Designing a nanobody against a Prochlorococcus Nif11 domain-containing protein

The target, a Nif11 domain-containing protein from Prochlorococcus: MANQLGQFIRKSKSDASLKAQLKSNCADVVAIAKAHGFVITEEDLNDFEESSKAFIDRTIKSIGMGDPEETMKRYQVYNLVLSAWIRQKTKPIQL

The starting nanobody, numbered sequentially along its chain: QVQLQESGGGLEQPGGSLRLSCATSGVDLDDVFIGWYRQAPGKQRELVATFLSGRPIYYADFVEGRFTISRDNAKNTVYLQMNGLRPEDTAVYYCHALEPDWDSYTLYHYWGQGTQVTVSS

A model of the two together, with the target as the first chain:
């Protein structure tokens, strides 16, 4: 299970179609992964998000940035799978 | 085989301008934090500006709108345009790339050799 998520993340770095799907505001990460041959659950994605919090914090501290919140927003875009999962779980701004 | 090579440093007068260049190879600029640090004599290296995924994401407070980071994807080169130079900007400027490895949660740091910027007092 964790091995399939790692393979999915690696593919998302090199596959233009997968990148475009993950950048969509309406992306369904589990469904996209299944369409590309990966069995990934919501629990896998939640565990990835939790593990990534400490890694993101270490990344921000190692760079020495003064605005961690802005860095977090931009960094999530860099990791397409994580960014798509967080966006999928949160409501878009309606105003 | 990641390589970062800076150029464009030199001597300037206060109020002058310089453009620093960082030629990159062995790295995908869309996959890394890339930017500029500086180190003045006797001081610790400090972050100046950082670029992620084609966008500037950070400028240090001391930049005060005087510096602009940019990228030329066709040449794999990152720039720091430095305007309104002050004697306090005198330092060695380093290109830096940070590559996160999401499989191992490891951070890989890559540094150039540095380019000297000197602003006369």
């Amino acid at each position: 299970m964790a091995n399939q998520l790692g393979q999915f993340i690696r593919k998302s770095k090199s596959d233009a179609s997968l990148k475009a799907q993950l950048k969509s505001n309406c992306a369904d990460v589990v469904a996209i992964a299944k369409a590309h041959g990966f069995v990934i659950t919501e629990e896998d994605l939640n565990d990835f998000e939790e593990s990534s919090k400490a890694f993101i914090d270490r990344t921000i501290k190692s760079i020495g940035m003064g605005d961690p919140e802005e860095t977090m927003k931009r960094y999530q875009v860099y990791n397409l799978v994580l960014s798509a999962w967080i966006r999928q779980k949160t409501k878009p701004i309606q105003l | 085989q990641v390589q970062l090579q800076e150029s464009g440093g030199g001597l300037e007068q206060p109020g002058g301008s310089l453009r620093l260049s960082c030629a990159t190879s062995g790295v995908d600029l869309d996959d890394v934090f890339i930017g500029w640090y500086r180190q003045a004599p006797g001081k610790q290296r400090e972050l100046v500006a950082t670029f992620l995924s084609g966008r500037p994401i950070y400028y240090a407070d001391f930049v005060e709108g005087r510096f602009t980071i940019s990228r030329d994807n066709a040449k794999n080169t990152v720039y720091l345009q430095m305007n309104g130079l002050r004697p306090e900007d005198t330092a060695v400027y380093y290109c830096h790339a940070l590559e996160p490895d999401w499989d191992s949660y490891t951070l890989y740091h890559y540094w150039g050799q540095g380019t000297q910027v000197t602003v006369s007092s």

All structures and binding outcomes here are computed predictions, with no affinity measurements behind them.

What happens when the binder's CDR3 takes L98S, E99L and P100N together? Predicted binding is about unchanged. Pro100 lies against the target's Phe55, Tyr75 and Tyr78, whereas Asn100 keeps Phe55 and hydrogen-bonds to Ser51. Ser98 gives up the target's Ile63, and Leu99 only grazes Phe55. The nanobody shifts, bringing its Asp31 into a salt bridge with the target's Lys13. Gains and losses seem to cancel, and the starting sequence remains the parent, the best design so far.

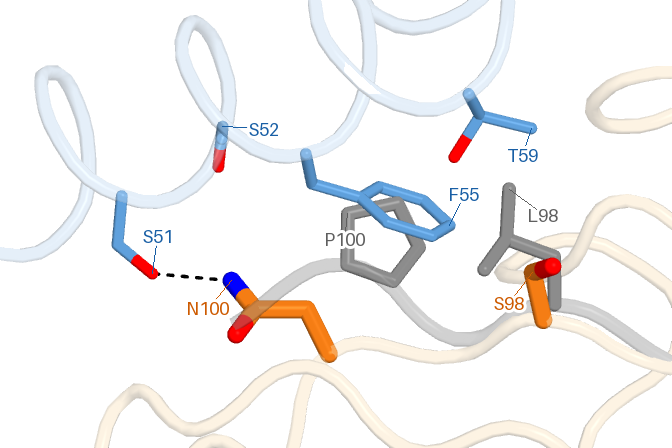
P100N and L98S near target Ser51, Ser52, Phe55 and Thr59, with old side chains gray, new ones orange and target residues blue. Throughout, dashed lines are the polar contacts of just the one model drawn; the text follows the consensus of the predictions, so the two can differ.

How does L52I in CDR2 fare? It scores level with the parent and is not kept. Leucine touches the target's Tyr75 and Tyr78, and isoleucine only Tyr78. The swap preserves size and hydrophobicity, which may be why it is tolerated.

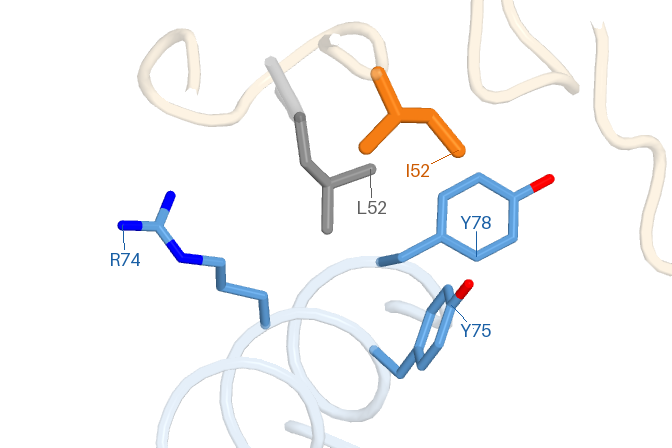
L52I near target Arg74, Tyr75 and Tyr78.

What does Y105D do in CDR3? It is predicted to impair binding. The parent's tyrosine rests on the target's Ser51 and Phe55, with a backbone hydrogen bond to Arg58. The variant cannot be placed reliably, but a short, charged aspartate is plausibly a poor substitute for a ring on this surface.

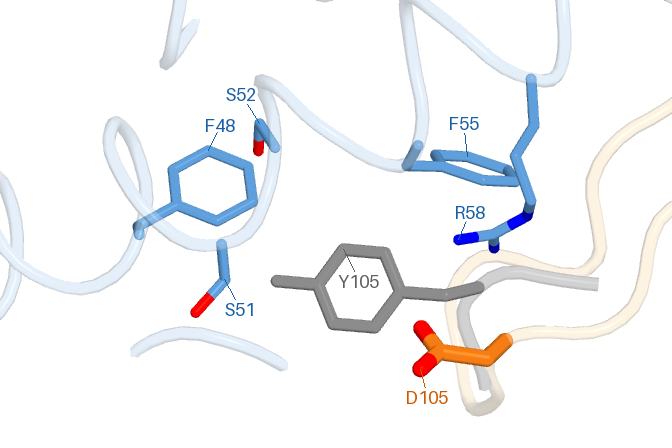
Y105D on the parent's pose, near target Phe48, Ser51, Phe55 and Arg58.

And P56L in CDR2 with D101T in CDR3? Predicted binding is much weaker, and the pose is uncertain. In the parent, Pro56 only brushes the target's Arg74, and Asp101 its Phe55, so lost contacts explain little. Either residue might help shape its loop, as proline often does by restricting the backbone.

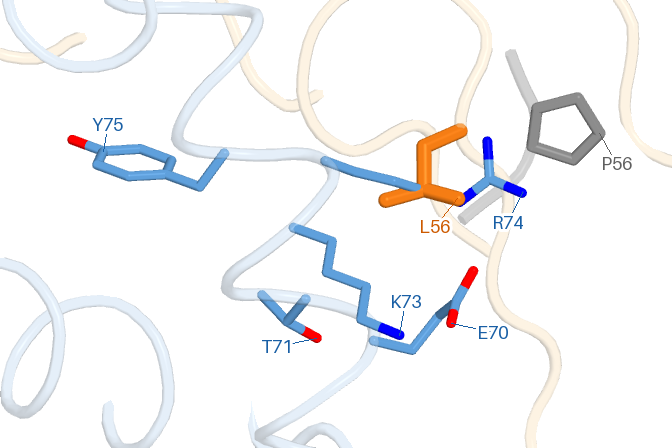
P56L on the parent's pose, near target Glu70, Thr71, Lys73, Arg74 and Tyr75.

What comes of F33I in CDR1 with T106V in CDR3? The design scores below the parent and has no dependable pose. The binder's Phe33 spans the target's Thr59, Ile63, Met65 and Tyr75, while Thr106 is peripheral. Isoleucine may cover that broad patch less well, though the swaps are not separated.

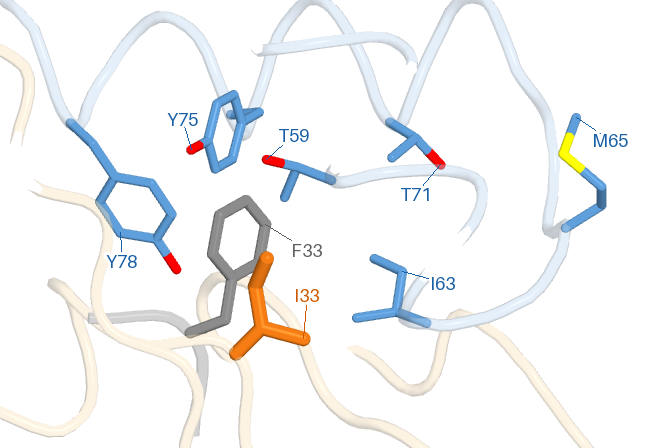
F33I near target Thr59, Ile63, Met65, Tyr75 and Tyr78.

How about a positive charge in CDR3, with Y105R? Predicted binding is weaker, and the placement is doubtful. Arginine removes the ring that meets the target's Ser51 and Phe55. Since aspartate also loses here, the position seems to prefer an uncharged side chain.

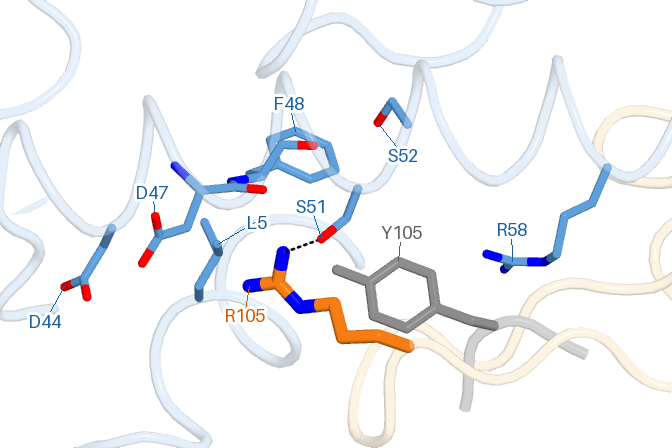
Y105R near target Asp47, Phe48, Ser51 and Arg58.

What if F33L, Y58I and T106N, one in each CDR, come together? The design scores far below the parent, with no trustworthy pose. It loses both the broadly packed Phe33 and Tyr58, which covers the target's Met65 and Gly66. Removing both rings may strip too much packing, although a role for Asn106 cannot be excluded.

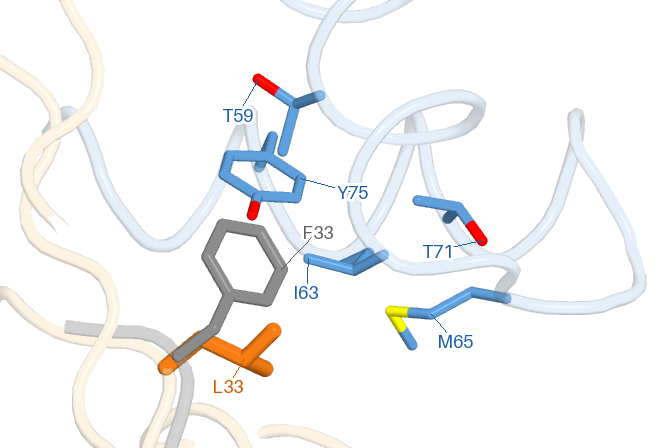
F33L near target Thr59, Ile63, Met65, Thr71 and Tyr75.

How do E99L and P100N do alongside L107E, all in CDR3? They are predicted to improve binding, and this design becomes the parent. Leu107 touches the target's Phe55 and Thr59; glutamate keeps Phe55 and forms a salt bridge with Arg58. Asn100 again hydrogen-bonds to the target's Ser51, and Leu99 stays marginal. The pose moves: the binder's Phe33 leaves Ile63, Met65 and Tyr75 for Phe55, while its Asp28 and Asp31 pair with the target's Lys13. The first design shares the swaps at 99 and 100, so the Arg58 bridge is a plausible advantage, though that design also carries L98S.

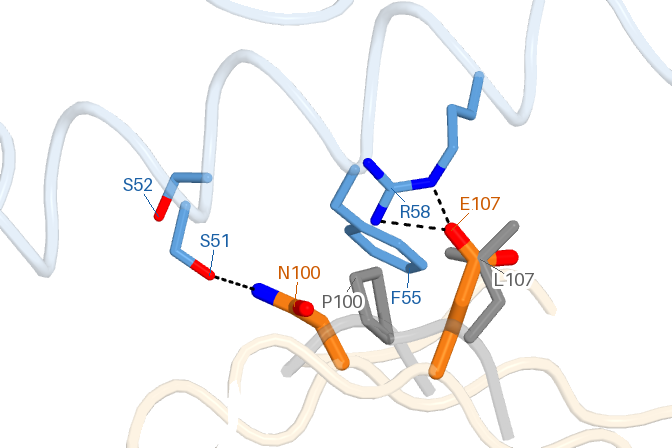
P100N and L107E, with the old binder laid onto the new pose, near target Ser51, Ser52, Phe55 and Arg58.

What follows from L52F and G54Y in CDR2? Predicted binding is weaker than the new parent's. Leu52 contacts the target's Ile56 and Tyr75, while Phe52 meets Thr71, Arg74 and Tyr75. Tyr54 reaches Arg74 from a previously idle position, but the binder's Leu47 and Tyr58 lose contacts. Perhaps the loop needs glycine's flexibility, or cannot fit both rings.

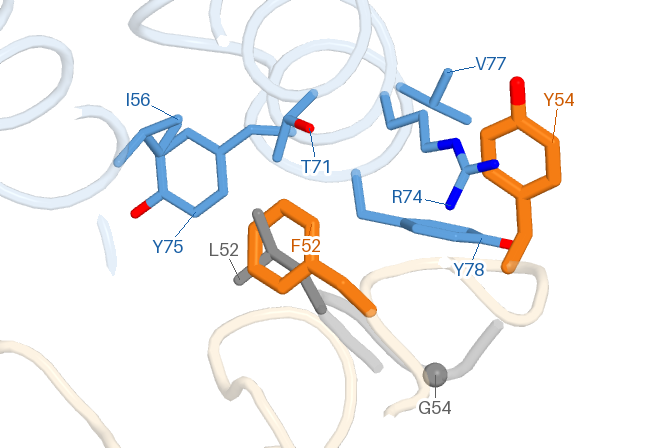
L52F and G54Y near target Ile56, Thr71, Arg74, Tyr75 and Tyr78.

Where does L99V in CDR3 land? It scores below the parent. Both side chains merely skim the target's Phe55, so direct contact does not explain it. The effect may pass through the loop, since the binder's Glu107 loses packing with the target's Arg58 and its Trp102 slips off Gly6.

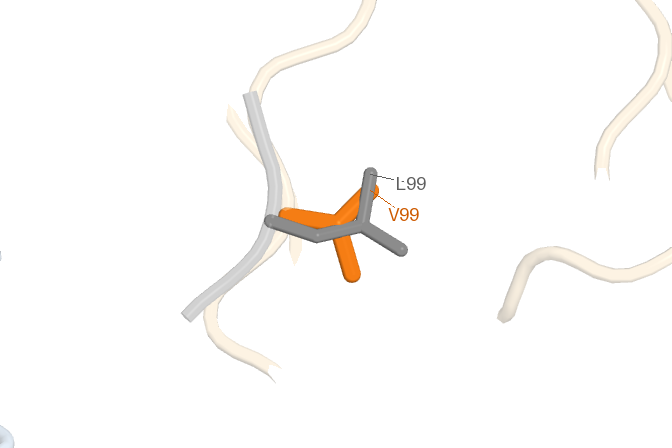
L99V, with no target residue close enough to draw.

What about L52F in CDR2 paired with Y105L in CDR3? Predicted binding is much stronger, and both swaps are carried forward. Phe52 retains leucine's contacts with the target's Ile56 and Tyr75 and adds Thr71. Leu105 gives up tyrosine's hydrogen bond to the target's Asp47, but still lies against Asp47 and Ser51 and also reaches Phe48. Better hydrophobic fit could explain the gain, though neither swap is tested alone. The binder's Leu47 and Tyr58 lose the same contacts as with L52F and G54Y, so those losses need not be costly.

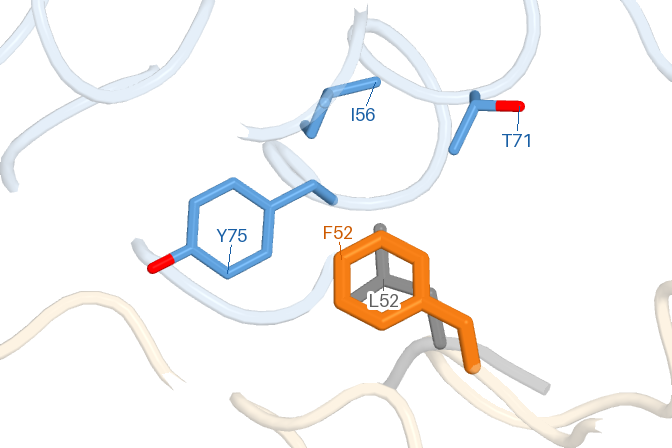
L52F near target Ile56, Thr71 and Tyr75.

What do F52Y and R55Y in CDR2 do with W102V in CDR3? They are predicted to impair binding sharply. Trp102 lies among the target's Ile9, Arg10, Lys13 and Phe48 and hydrogen-bonds to Tyr75. The much smaller valine gains Gly6 but loses Arg10, Lys13 and that bond. Tyr52 holds only the target's Tyr75, and Tyr55 forfeits arginine's salt bridge to the target's Glu70. Any of these losses could contribute.

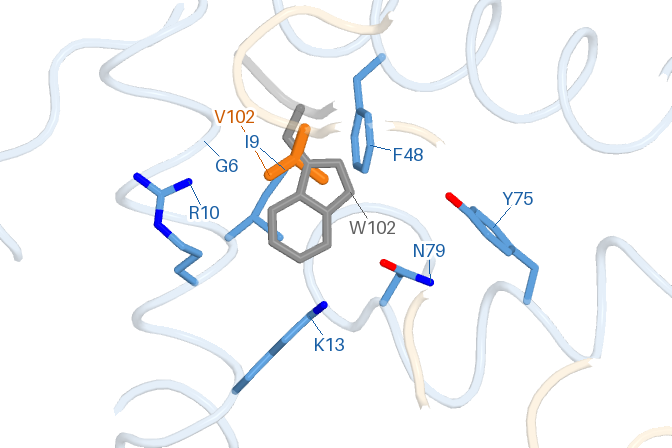
W102V near target Gly6, Ile9, Arg10, Lys13, Phe48 and Tyr75.

How does the binder take F33Y in CDR1 and T50M in CDR2? The design scores far below the parent. The ring at 33 moves from the target's Phe55, Ile56 and Thr59 to Ile63 and Tyr75, while Met50 touches Ile63 as threonine does. The whole pose shifts, and the binder's Asp31 loses its bridge to the target's Lys13. The added hydroxyl or the longer methionine may crowd the interface.

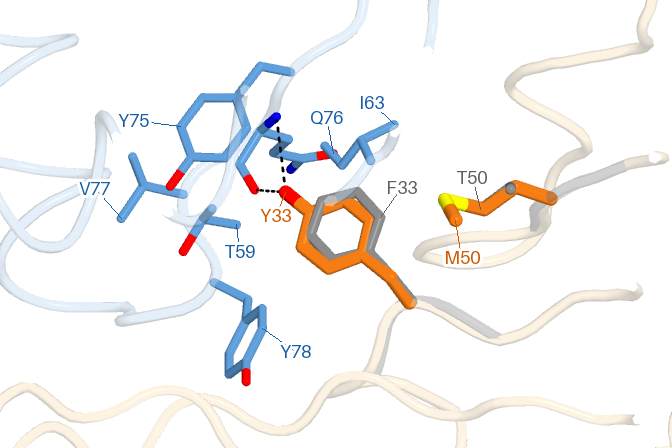
F33Y and T50M, with the old binder laid onto the new pose, near target Thr59, Ile63, Tyr75 and Tyr78.

What is the effect of L98N and N100Q in CDR3? Predicted binding is about the same, and the parent stays. Asn98 replaces leucine's packing on the target's Phe55 and Thr59 with a hydrogen bond to Thr59. Gln100 stays on Phe55 and bonds to Ser52 and the backbone of Ser51. Extra hydrogen bonds may only repay the cost of taking polar groups out of water.

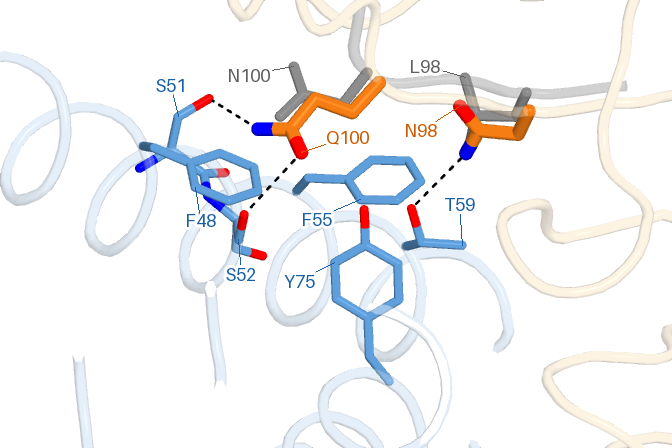
N100Q and L98N near target Ser51, Ser52, Phe55 and Thr59.

And T50S and S53N in CDR2, with L105F in CDR3? Predicted binding is much weaker. Without threonine's methyl group, Ser50 hardly reaches the target's Ile63. Asn53 keeps serine's contacts with Arg74 and Tyr78, and Phe105 keeps Phe48 and Ser51 but loses Asp47. These modest changes do not fully explain so large a drop.

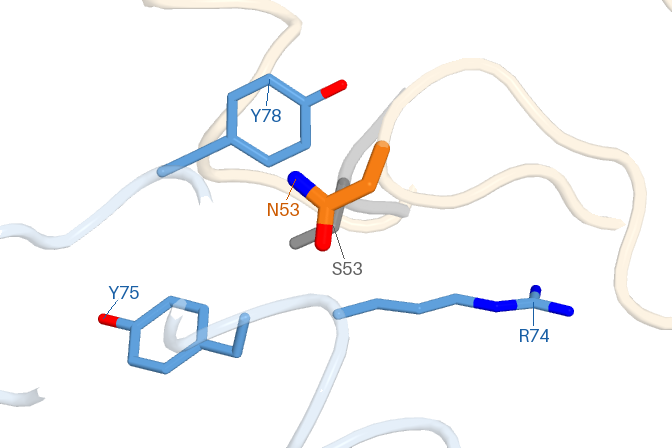
S53N near target Arg74, Tyr75 and Tyr78.

What happens with D31W in CDR1 plus F52Q and R55Q in CDR2? The design scores far below the parent, and its pose is unreliable. The swaps remove the charges that pair with the target's Lys13 and Glu70, and put a polar amide in place of the ring against Ile56, Thr71 and Tyr75. Each is a plausible cost.

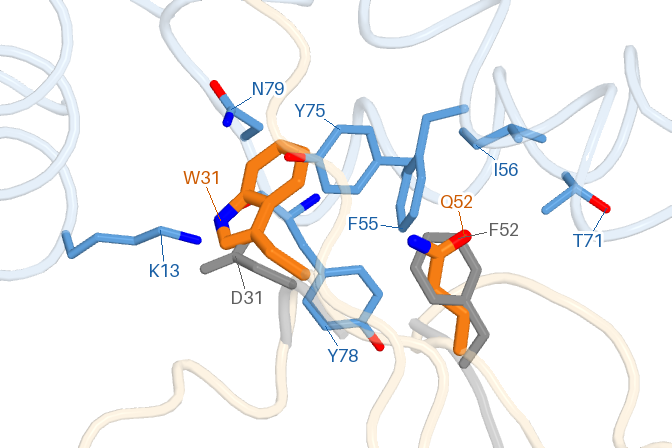
D31W and F52Q on the parent's pose, near target Lys13, Ile56, Thr71 and Tyr75.

How do L99R and E107Y in CDR3 compare with the parent? They are predicted to impair binding. Arg99, like leucine, scarcely meets the target. Tyr107 lies against the target's Phe55 and Arg58 but cannot form glutamate's salt bridge. That fits a need for negative charge here, although Arg99 may share the blame.

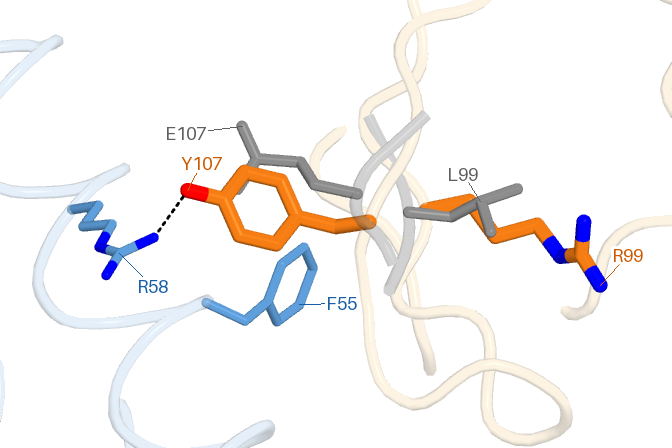
E107Y and L99R near target Phe55 and Arg58.

What does L98S in CDR3 do by itself? It scores above the parent and is kept. Serine still touches the target's Phe55 but lets go of Thr59, and the binder's Leu105 gains a backbone hydrogen bond to the target's Ser51. A smaller side chain may let the loop settle more closely.

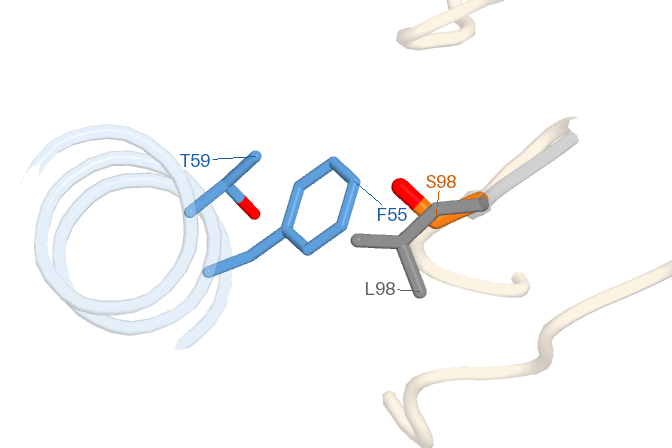
L98S near target Phe55 and Thr59.

That design is the best overall. It carries L52F, L98S, E99L, P100N, Y105L and L107E, has a confidently modelled interface, and scores far above the start.

Its sequence: QVQLQESGGGLEQPGGSLRLSCATSGVDLDDVFIGWYRQAPGKQRELVATFFSGRPIYYADFVEGRFTISRDNAKNTVYLQMNGLRPEDTAVYYCHASLNDWDSLTEYHYWGQGTQVTVSS

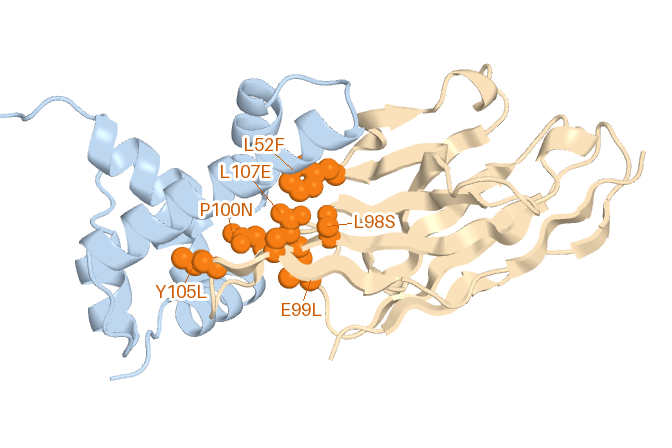
The final complex, with the target pale blue, the binder pale orange and side chains that differ from the start as orange spheres.

So what does this target want from a binder? The predictions favor hydrophobic packing on its helices: Phe33 against the target's Phe55, Ile56 and Thr59; Phe52 against Ile56, Thr71 and Tyr75; Trp102 among Ile9, Arg10, Lys13 and Phe48; and Leu105 by Phe48 and Ser51. They favor acidic residues facing its positive charges, with the binder's Asp28 and Asp31 at Lys13, Asp103 at Arg10 and Glu107 at Arg58. Near the target's Phe55, they favor a small serine at binder position 98 and accept an amide at 100 that hydrogen-bonds to Ser51.

The predictions argue against aspartate or arginine at binder position 105 and valine at 99. Less certainly, since these swaps come only in groups, they argue against replacing the binder's Phe33, Thr50, Trp102 or Glu107, making position 52 polar, or disturbing Gly54 and Pro56 in CDR2.